A loop histidine, preceded by an aspartate and a glycine, lay within the binding site on the bacterial tRNA threonylcarbamoyladenosine biosynthesis protein TsaE. The binder was an antibody Fv. All structures and effects on binding were computed, and none was measured.

Target sequence: MSRYDSRQMPHVLDIVSHSAAQTVRIGHRLGELLGPGDTLLLYGDFGAGKTHLTKGIAQGLGSDDMVNSPSFVLINEYRSGLAHRRAPIYHIDLYRIEDPAALVGIGLDDALDGHGICVIEWAERLDALLPPEHLAIHLRHVSETKRSLRFEPHGQRAADLIESLKRTAFA

Starting Fv: VH: QVQLVQSGAEVKKPGASVKVSCKASGYTDTWYLMHWVRQAPGQGLEWMGRIVIFSGTGKYAPRLQDRVTMTRDTSTSTVYMELSSLRSEDTAVYYCAREEFNEGFQYWGQGTTVTVSS VL: DVVMTQSPLSLPVTLGQPASISCKSSQSSVYINGQSLLHWFQQRPGQSPRRLIYKGSNRASGVPDRFSGSGSGTDFTLKISRVEAEDVGVYYCMQHLGGLRTFGQGTRLEIK

Here is the predicted structure of the unmutated complex.
């Protein structure tokens, strides 16, 4: 059985967000727990809330930068603003990448080398380059105002993140 | 403001190793990159590699990767560069340089002269 | 391997006149936030290098506004609108690709 097929200790978290503002708040709580080397993979259709979640994440890391969809610019960088914790937040959108060979040329290796925090949209395009340790977040449209967020940790660090999120977001 | 202070000059024989230190002050976080750049007499700048301070992971110029190792001690805010199997062409000034946010090297050490006499 | 080519390699300039330094690379650098990860450094005689321009066109803190950077893709230019005596030194471009950093060979600016 390959490493990708191994069951990690599952710590799946399911949340229904009732507004864009709530999606941002969930991201904020998650962002407060992140550090260099953390990789988040965001799955979901356009309009599912990925950019709102990323905005919250950046805010939780103390960033004052404007968070935009990077779909025309493959990699956006936001600056963490926490005291003594100054690292890049890479917001990467792989929607336009059809050939896996192109992934090497866009700077993904630089973003994934452990010095920053990565938030990757359309991570289905990663295929063989999928980092073995990551937090997968599935966003689904439920209704006009509601979104479903499913957090699936892969690896011990991601599992620890989710257990911490359960304690801080719902306490 | 961040200051980078490097260890003193070294004189080495061919085949030896040298280990240069770079101590950071001002900010003591670990969420940055430290680079090493050398400059042979009368020559330009050559990037040698970098270390991710948080993880300790190094990445090195292909020409040097078999001979260079970078390490850090986060408790003393010190980064080390070790170059082995020294040759006369390794005679240079060695700089440490700190990079934040992919914006190039914001802070540079004063340089350490390493002389390899043949 | 990325090759960074600067021209000219030697640039004598009369005080008060403009100067222009070209940097061309064999491959485009990484782009972040729509900007190339290409930077310019100055090394005055006997000193450590210092950053002048980052991400193509952004002036570093404390750098006079007579310095400007421009360009995209593989072609970049550093300009000094009016050269002053303190501008004597060697100028280097550097870009990011594949986790590596690559310097140009340097351009020596001198007052003639």
């Amino acid at each position: 059985m390959s490493r990708y097929d191994s069951r990690q200790m599952p710590h799946v978290l399911d949340i229904v967000s009732h507004s864009a503002a709530q999606t941002v708040r969930i991201g904020h709580r998650l962002g407060e727990l992140l550090g260099p080397g953390d990789t988040l993979l965001l799955y979901g259709d356009f309009g599912a809330g990925k950019t709102h979640l990323t905005k919250g994440i950046a805010q939780g890391l103390g960033s004052d930068d404007m968070v935009n969809s990077p779909s025309f610019v493959l990699i956006n960088e936001y600056r963490s603003g926490l005291a003594h914790r100054r690292a890049p937040i890479y917001h990467i959108d792989l929607y336009r990448i059809e050939d896996p060979a192109a992934l090497v040329g866009i700077g993904l290796d630089d973003a994934l080398d452990g010095h920053g925090i990565c938030v990757i949209e359309w991570a289905e395009r990663l295929d063989a380059l999928l980092p073995p340790e990551h937090l997968a977040i599935h966003l689904r449209h439920v209704s006009e105002t509601k979104r479903s967020l499913r957090f699936e940790p892969h690896g011990q660090r991601a599992a620890d993140l989710i257990e911490s999120l359960k304690r801080t977001a719902f306490a | 403001q961040v200051q980078l202070v490097q260890s003193g000059a070294e004189v080495k024989k061919p085949g030896a190793s040298v280990k240069v230190s770079c101590k950071a002050s001002g900010y003591t976080d670990t969420w940055y990159l430290m680079h090493w750049v050398r400059q042979a007499p009368g020559q330009g700048l050559e990037w040698m590699g970098r270390i991710v301070i948080f993880s300790g992971t190094g990445k090195y110029a292909p020409r040097l990767q078999d001979r260079v190792t970078m390490t850090r001690d986060t408790s003393t805010s010190t980064v080390y560069m070790e170059l082995s199997s020294l040759r006369s062409e390794d005679t240079a000034v060695y700089y440490c340089a700190r990079e934040e946010f992919n914006e190039g090297f914001q802070y540079w050490g004063q340089g350490t002269t390493v002389t390899v006499s043949s | 391997d990325v090759v960074m080519t600067q021209s000219p390699l030697s640039l004598p300039v009369t005080l008060g006149q403009p100067a222009s330094i070209s940097c061309k690379s064999s491959q485009s650098s990484v782009y972040i936030n729509g900007q190339s990860l290409l930077h310019w450094f100055q090394q005055r005689p006997g000193q450590s290098p210092r950053r002048l321009i980052y991400k193509g066109s952004n002036r570093a803190s404390g750098v006079p506004d007579r310095f400007s950077g421009s360009g995209s893709g593989t072609d970049f230019t550093l300009k000094i609108s009016r050269v002053e005596a303190e501008d004597v030194g060697v100028y280097y471009c550097m870009q990011h690709l594949g986790g590596l950093r690559t310097f140009g060979q340097g351009t020596r600016l001198e007052i003639k």

Antibody residues carry the label HC (heavy chain) or LC (light chain) and are numbered sequentially along each chain; unlabelled residues belong to TsaE. Initially, HC Leu33 and HC Val52 rested against that histidine, His115, while HC Arg50 paired with Asp113. HC Trp31 covered a patch including Pro36, Ala87 and Ile117, CDR-H3 met Arg79 and Arg86, and CDR-L1 reached Ile75, Glu77 and Tyr90. Each trial was compared with the parent sequence, the best design up to that point.

In trial 1, LC p.Asn33Lys left predicted binding essentially unchanged. The CDR-L1 asparagine had hydrogen-bonded to the backbones of Ile75 and Glu77 and touched Asn76, whereas lysine only lay against Glu77. Those bonds were apparently dispensable, or were offset by new contacts elsewhere. The mutation was not kept.

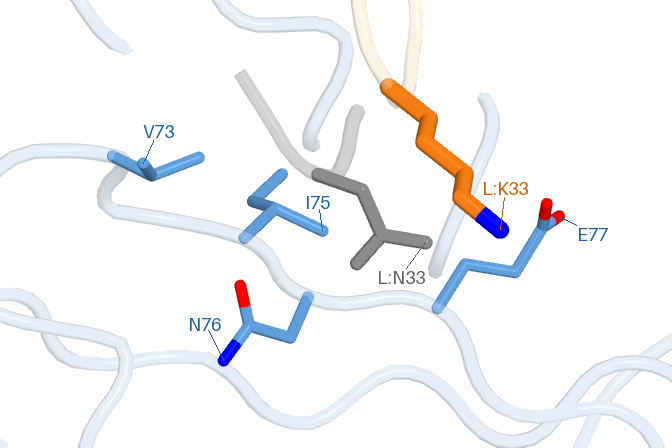
LC p.Asn33Lys near Ile75, Asn76 and Glu77, with the old side chain gray, the new one orange and target residues blue. The close-ups each come from a single predicted structure, whose polar contacts are dashed; the text counts only contacts that most of the models share.

In trial 2, HC p.Val52Thr/LC p.Gly98Glu scored far below the parent sequence. The CDR-H2 valine had contacted Gly114 and His115, and the CDR-L3 glycine had grazed Asp110. The variant could not be placed reliably on TsaE. A hydroxyl at a packing position or a carboxylate near Asp110 could have been responsible, but the two were not separated.

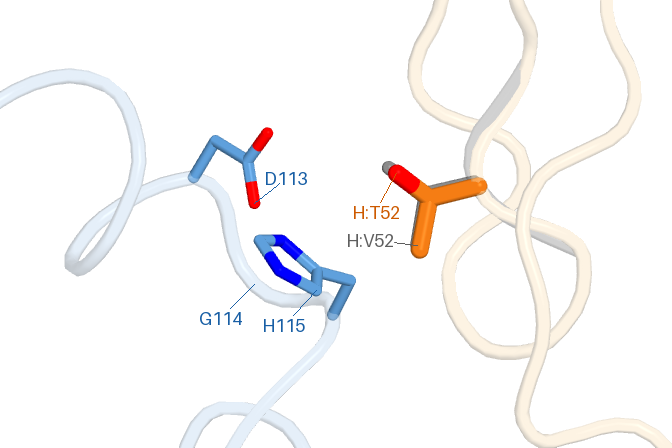
HC p.Val52Thr, overlaid on the earlier pose, beside Asp113, Gly114 and His115.

HC p.Val52Ser alone, in trial 3, greatly reduced predicted binding. Again no dependable complex was obtained. Serine is smaller and more polar than valine, which suggested that the Gly114–His115 loop needed a nonpolar surface against it.

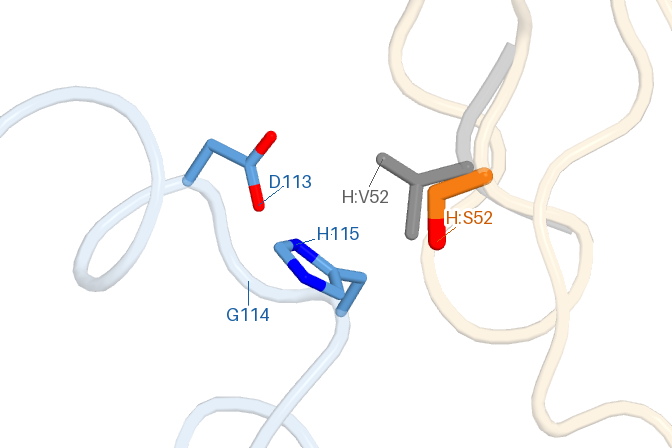
HC p.Val52Ser, overlaid on the earlier pose, beside Asp113, Gly114 and His115.

In trial 4, HC p.Phe101Glu improved predicted binding and was carried forward. The CDR-H3 phenylalanine had lain against Arg79, Arg86, Ala87 and Pro88. Glutamate kept the Arg86 contact and formed a salt bridge with Arg79, plausibly suiting this basic patch better than a bulky ring. Other shifts may have contributed: LC Arg101 gained a salt bridge with Asp113, while HC Glu100 lost its own with Arg86.

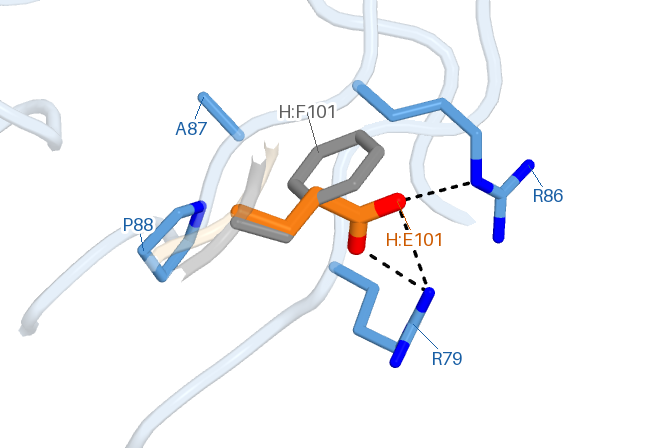
HC p.Phe101Glu among Arg79, Arg86, Ala87 and Pro88, with the old binder overlaid on the new pose.

LC p.Gly99Ala, in trial 5, was strongly disfavored by the calculation. The CDR-L3 glycine had only brushed Asp110 and Asp113, and alanine brushed Asp110 alone. Elsewhere, HC Glu101 lost its bridge to Arg79 and LC Ile32 left Ala111. The local contacts explained little, although the loop may have needed a backbone conformation that favors glycine.

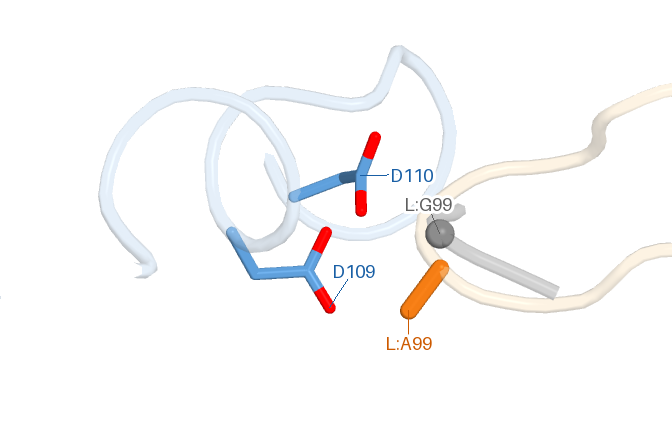
LC p.Gly99Ala near Asp109 and Asp110, with the old binder overlaid on the new pose.

In trial 6, HC p.Trp31Asp/HC p.Glu101Asp scored about level with the parent sequence and was not adopted. The CDR-H1 tryptophan had spread across a surface including Leu34, Pro36, Leu61 and Ile117. Aspartate covered less but formed a salt bridge with Arg85 and hydrogen bonds with Arg86 and Ala87. The shorter HC Asp101 no longer reached Arg79, while HC Asp29 paired with Arg86. New polar contacts may have balanced the losses.

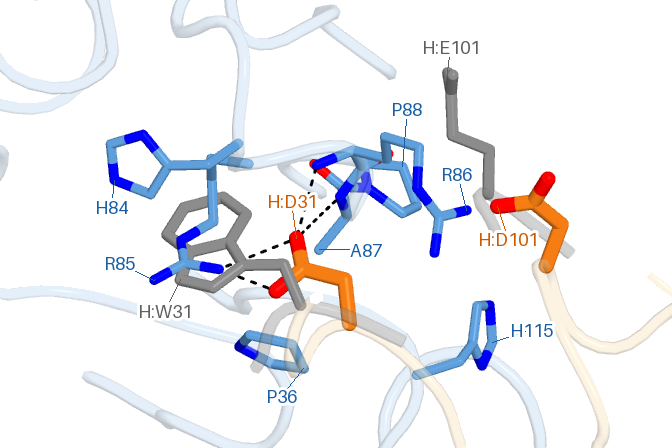
HC p.Trp31Asp/HC p.Glu101Asp with Pro36, Arg85, Arg86, Ala87 and His115.

In trial 7, HC p.Ser55Arg/HC p.Glu101Val was superior by the score and became the parent sequence. The CDR-H2 serine had made no lasting contact. Arginine reached Asp38 and Glu133 to form salt bridges, hydrogen-bonded to the Gly37 backbone and lay alongside Arg157. HC Val101 gave up the Arg79 bridge and settled against Arg86 and Ala87. Engagement of the acidic pair was a plausible source of the gain, but neither mutation was tested alone.

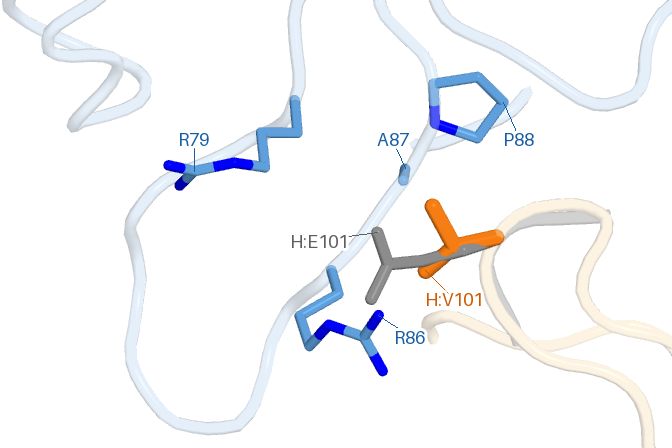
HC p.Glu101Val with Arg79, Arg86, Ala87 and Pro88.

Trial 8 applied HC p.Val52Ser to this new background, and predicted binding was weaker. Valine had sat against Pro36 and His115, whereas serine scarcely reached Gly114. The complex persisted this time and the penalty was smaller than in trial 3, but the result again pointed to lost nonpolar packing.

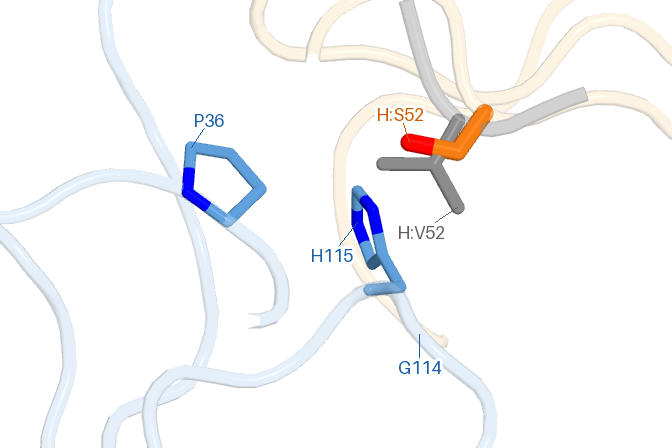
HC p.Val52Ser beside Pro36, Gly114 and His115.

Predicted binding was about the same with HC p.Tyr27Asp/LC p.Ile32Leu in trial 9, so the parent sequence stood. The CDR-H1 tyrosine had leaned on His84 and hydrogen-bonded to it, and aspartate found no stable partner. In CDR-L1, leucine exchanged the isoleucine's contact with Tyr90 for Ile106 and Gly107. Either both changes mattered little or their effects cancelled.

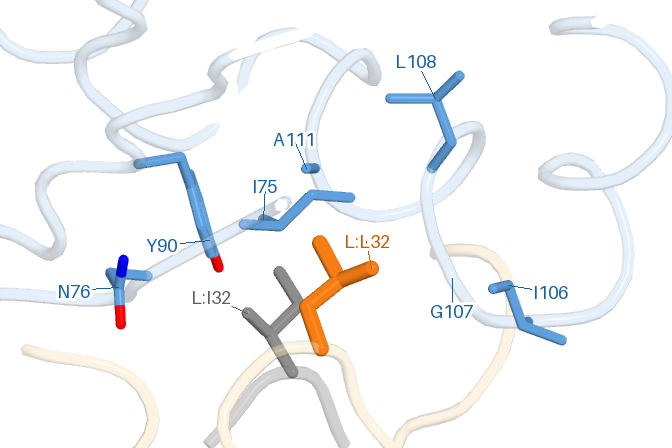
LC p.Ile32Leu among Ile75, Tyr90, Ile106 and Gly107.

In trial 10, HC p.Val101Asn was inferior by the score. Asparagine retained valine's contacts with Arg86 and Ala87 and added a hydrogen bond to the Ala87 backbone. However, HC Tyr27 lost its hydrogen bond to His84, and HC Asp29 its salt bridge with Arg85. The new bond probably did not repay these losses and the cost of stripping water from an amide.

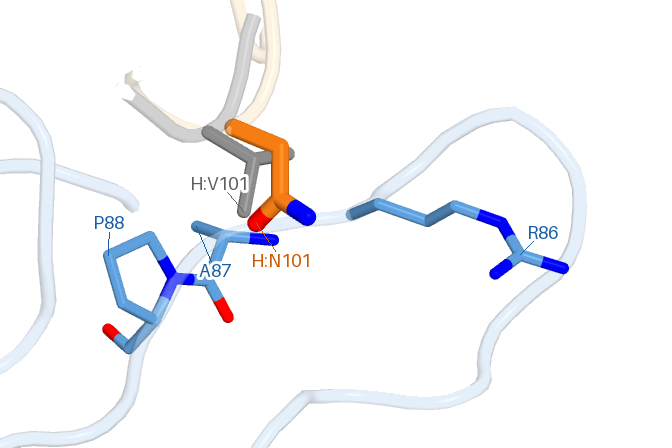
HC p.Val101Asn beside Arg86, Ala87 and Pro88.

LC p.Tyr31Met, in trial 11, made predicted binding much weaker. The CDR-L1 tyrosine had only skimmed Ile106, and methionine made no persistent contact. The same CDR-H1 bonds to His84 and Arg85 disappeared as in trial 10. The small local change did not account for so large a drop.

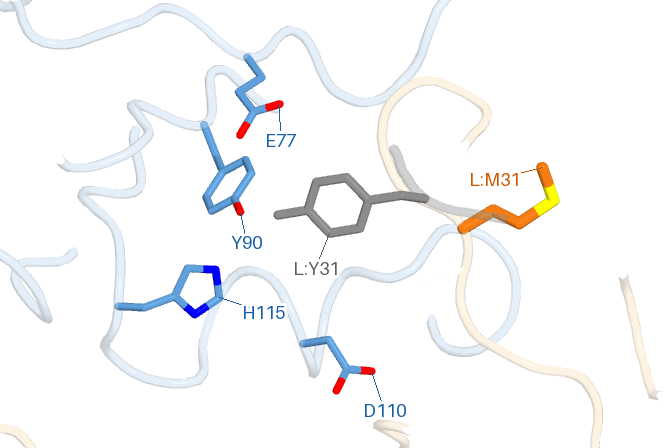
LC p.Tyr31Met with Glu77, Tyr90, Asp110 and His115.

In trial 12, LC p.Tyr31Gly was favored by the calculation and entered the parent sequence. Glycine made only marginal contact with Ile106, Gly107 and Asp110. Across the interface, HC Trp31 gained Leu82, HC Phe54 gained Leu34 and HC Val52 moved from His115 to Gly114, although hydrogen bonds to His84 and Gly37 were lost. Since methionine had fared badly, removing the ring was not a sufficient explanation. Glycine's flexibility or minimal size may have let the Fv settle differently.

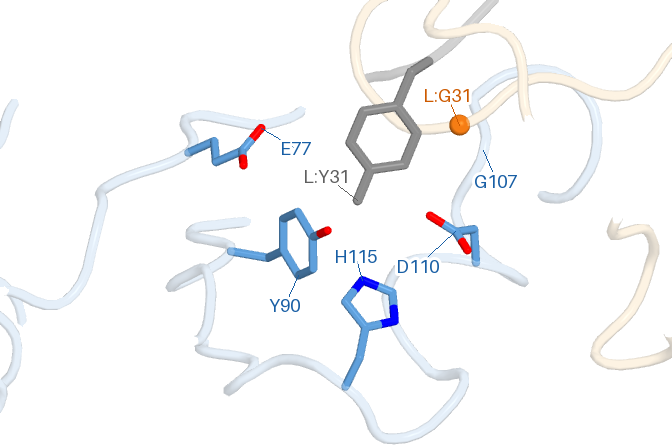
LC p.Tyr31Gly with Glu77, Tyr90, Gly107 and Asp110.

In trial 13, LC p.Asn33Met had no clear effect on predicted binding and was not retained. By then the asparagine only grazed Ile75 and Glu77, while methionine nestled against Val73, Ile75 and Tyr90. The added hydrophobic contact brought no evident benefit, and together with trial 1 this suggested a tolerant position.

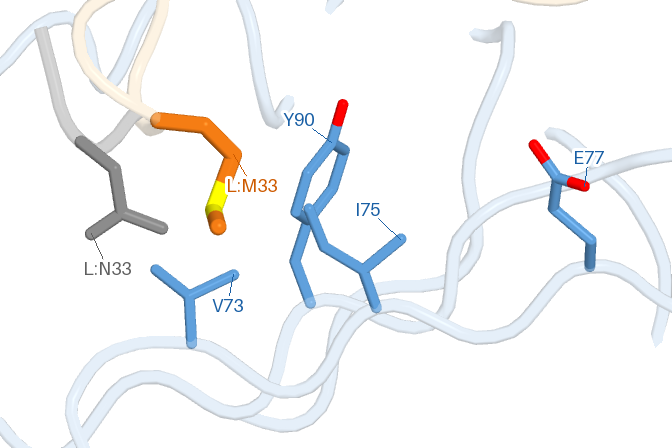
LC p.Asn33Met near Val73, Ile75, Glu77 and Tyr90.

HC p.Val52Trp scored far below the parent sequence in trial 14. Valine had fitted against Gly114, and with tryptophan no credible binding arrangement emerged. The indole was probably too large for a position so close to the target backbone. Taken with the serine variants, this implied a need for a side chain both compact and nonpolar.

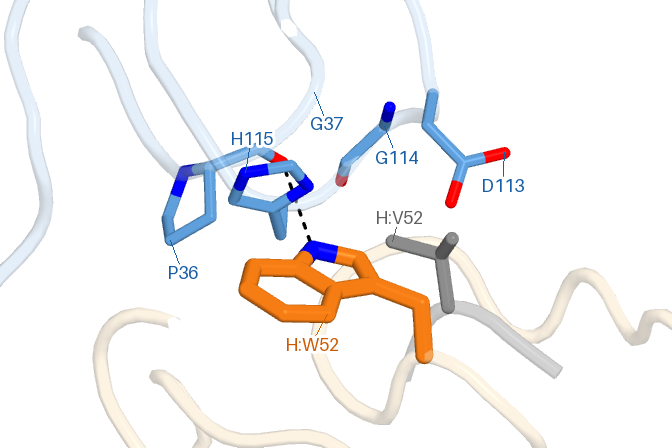
HC p.Val52Trp with Pro36, Gly37, Asp113, Gly114 and His115.

In trial 15, HC p.Leu33Glu/LC p.Gln35Asn reduced predicted binding. The CDR-H1 leucine had pressed against His115, which glutamate hardly touched, and shortening the CDR-L1 glutamine removed a faint contact with Glu77. HC Val52 also left Gly114, and HC Asn102 lost its hydrogen bond to Asp110. Replacing leucine with an acid near Asp113 was a plausible cause, although the LC mutation could have contributed.

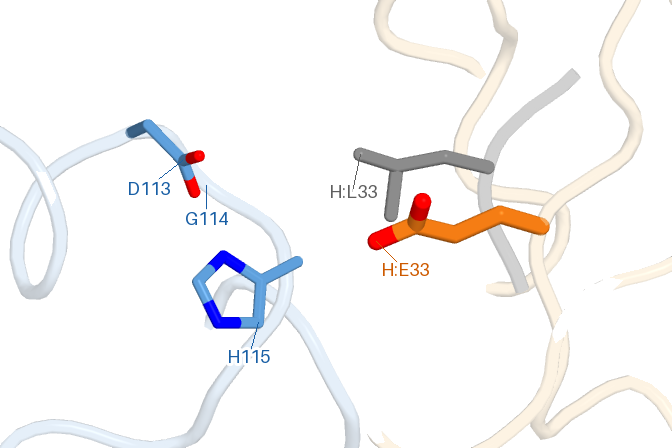
HC p.Leu33Glu beside Asp113, Gly114 and His115.

In trial 16, HC p.Leu33Trp was disfavored by the calculation. Tryptophan extended leucine's contact with His115 to Asp113 and Gly114, but HC Val52 lost Gly114 and LC Gly98 lost its backbone hydrogen bond to Asp109. The larger ring appeared to gain its contacts at the expense of the surrounding fit.

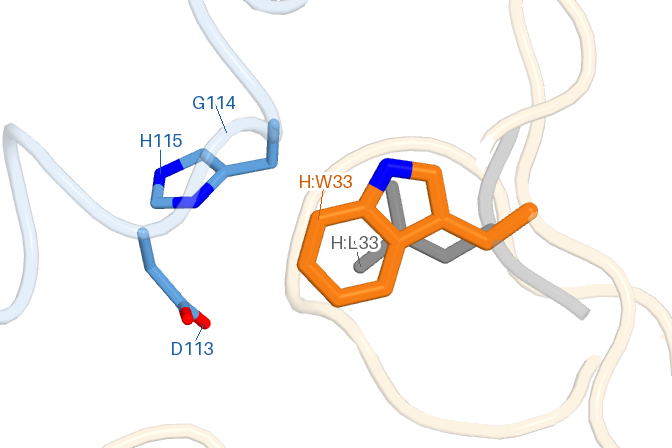
HC p.Leu33Trp beside Asp113, Gly114 and His115.

The best design overall was that of trial 12, which carried HC p.Ser55Arg/HC p.Phe101Val/LC p.Tyr31Gly relative to the start. It scored far above the starting Fv, and its interface was predicted with confidence.

Final Fv: VH: QVQLVQSGAEVKKPGASVKVSCKASGYTDTWYLMHWVRQAPGQGLEWMGRIVIFRGTGKYAPRLQDRVTMTRDTSTSTVYMELSSLRSEDTAVYYCAREEVNEGFQYWGQGTTVTVSS VL: DVVMTQSPLSLPVTLGQPASISCKSSQSSVGINGQSLLHWFQQRPGQSPRRLIYKGSNRASGVPDRFSGSGSGTDFTLKISRVEAEDVGVYYCMQHLGGLRTFGQGTRLEIK

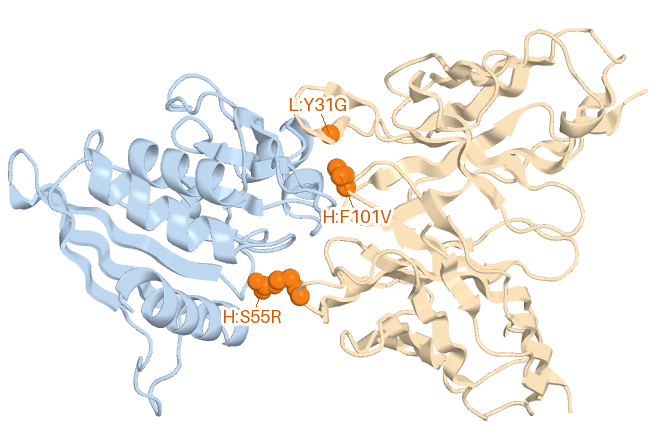
The final complex, with TsaE pale blue, the Fv pale orange and side chains that differ from the start as orange spheres.

Overall, the predictions favored closely fitting aliphatic residues against the Asp113–His115 loop, namely HC Leu33 and HC Val52, with HC Arg50 and LC Arg101 pairing with Asp113. The aromatic HC Trp31 and HC Phe54 covered the surface around Pro36, although aspartate was tolerated at HC position 31 in a double mutant. HC Arg55, facing Asp38 and Glu133, was favored jointly with HC Val101 beside Arg86; at the latter position, glutamate outscored phenylalanine and valine outscored asparagine. In the light chain, LC Ile32 supplied nonpolar contact with Ile75 and Tyr90, and glycine was preferred at positions 31 and 99. The calculations argued against polar or bulky replacements at HC positions 33 and 52, methionine at LC position 31, and even an added methyl group at LC position 99.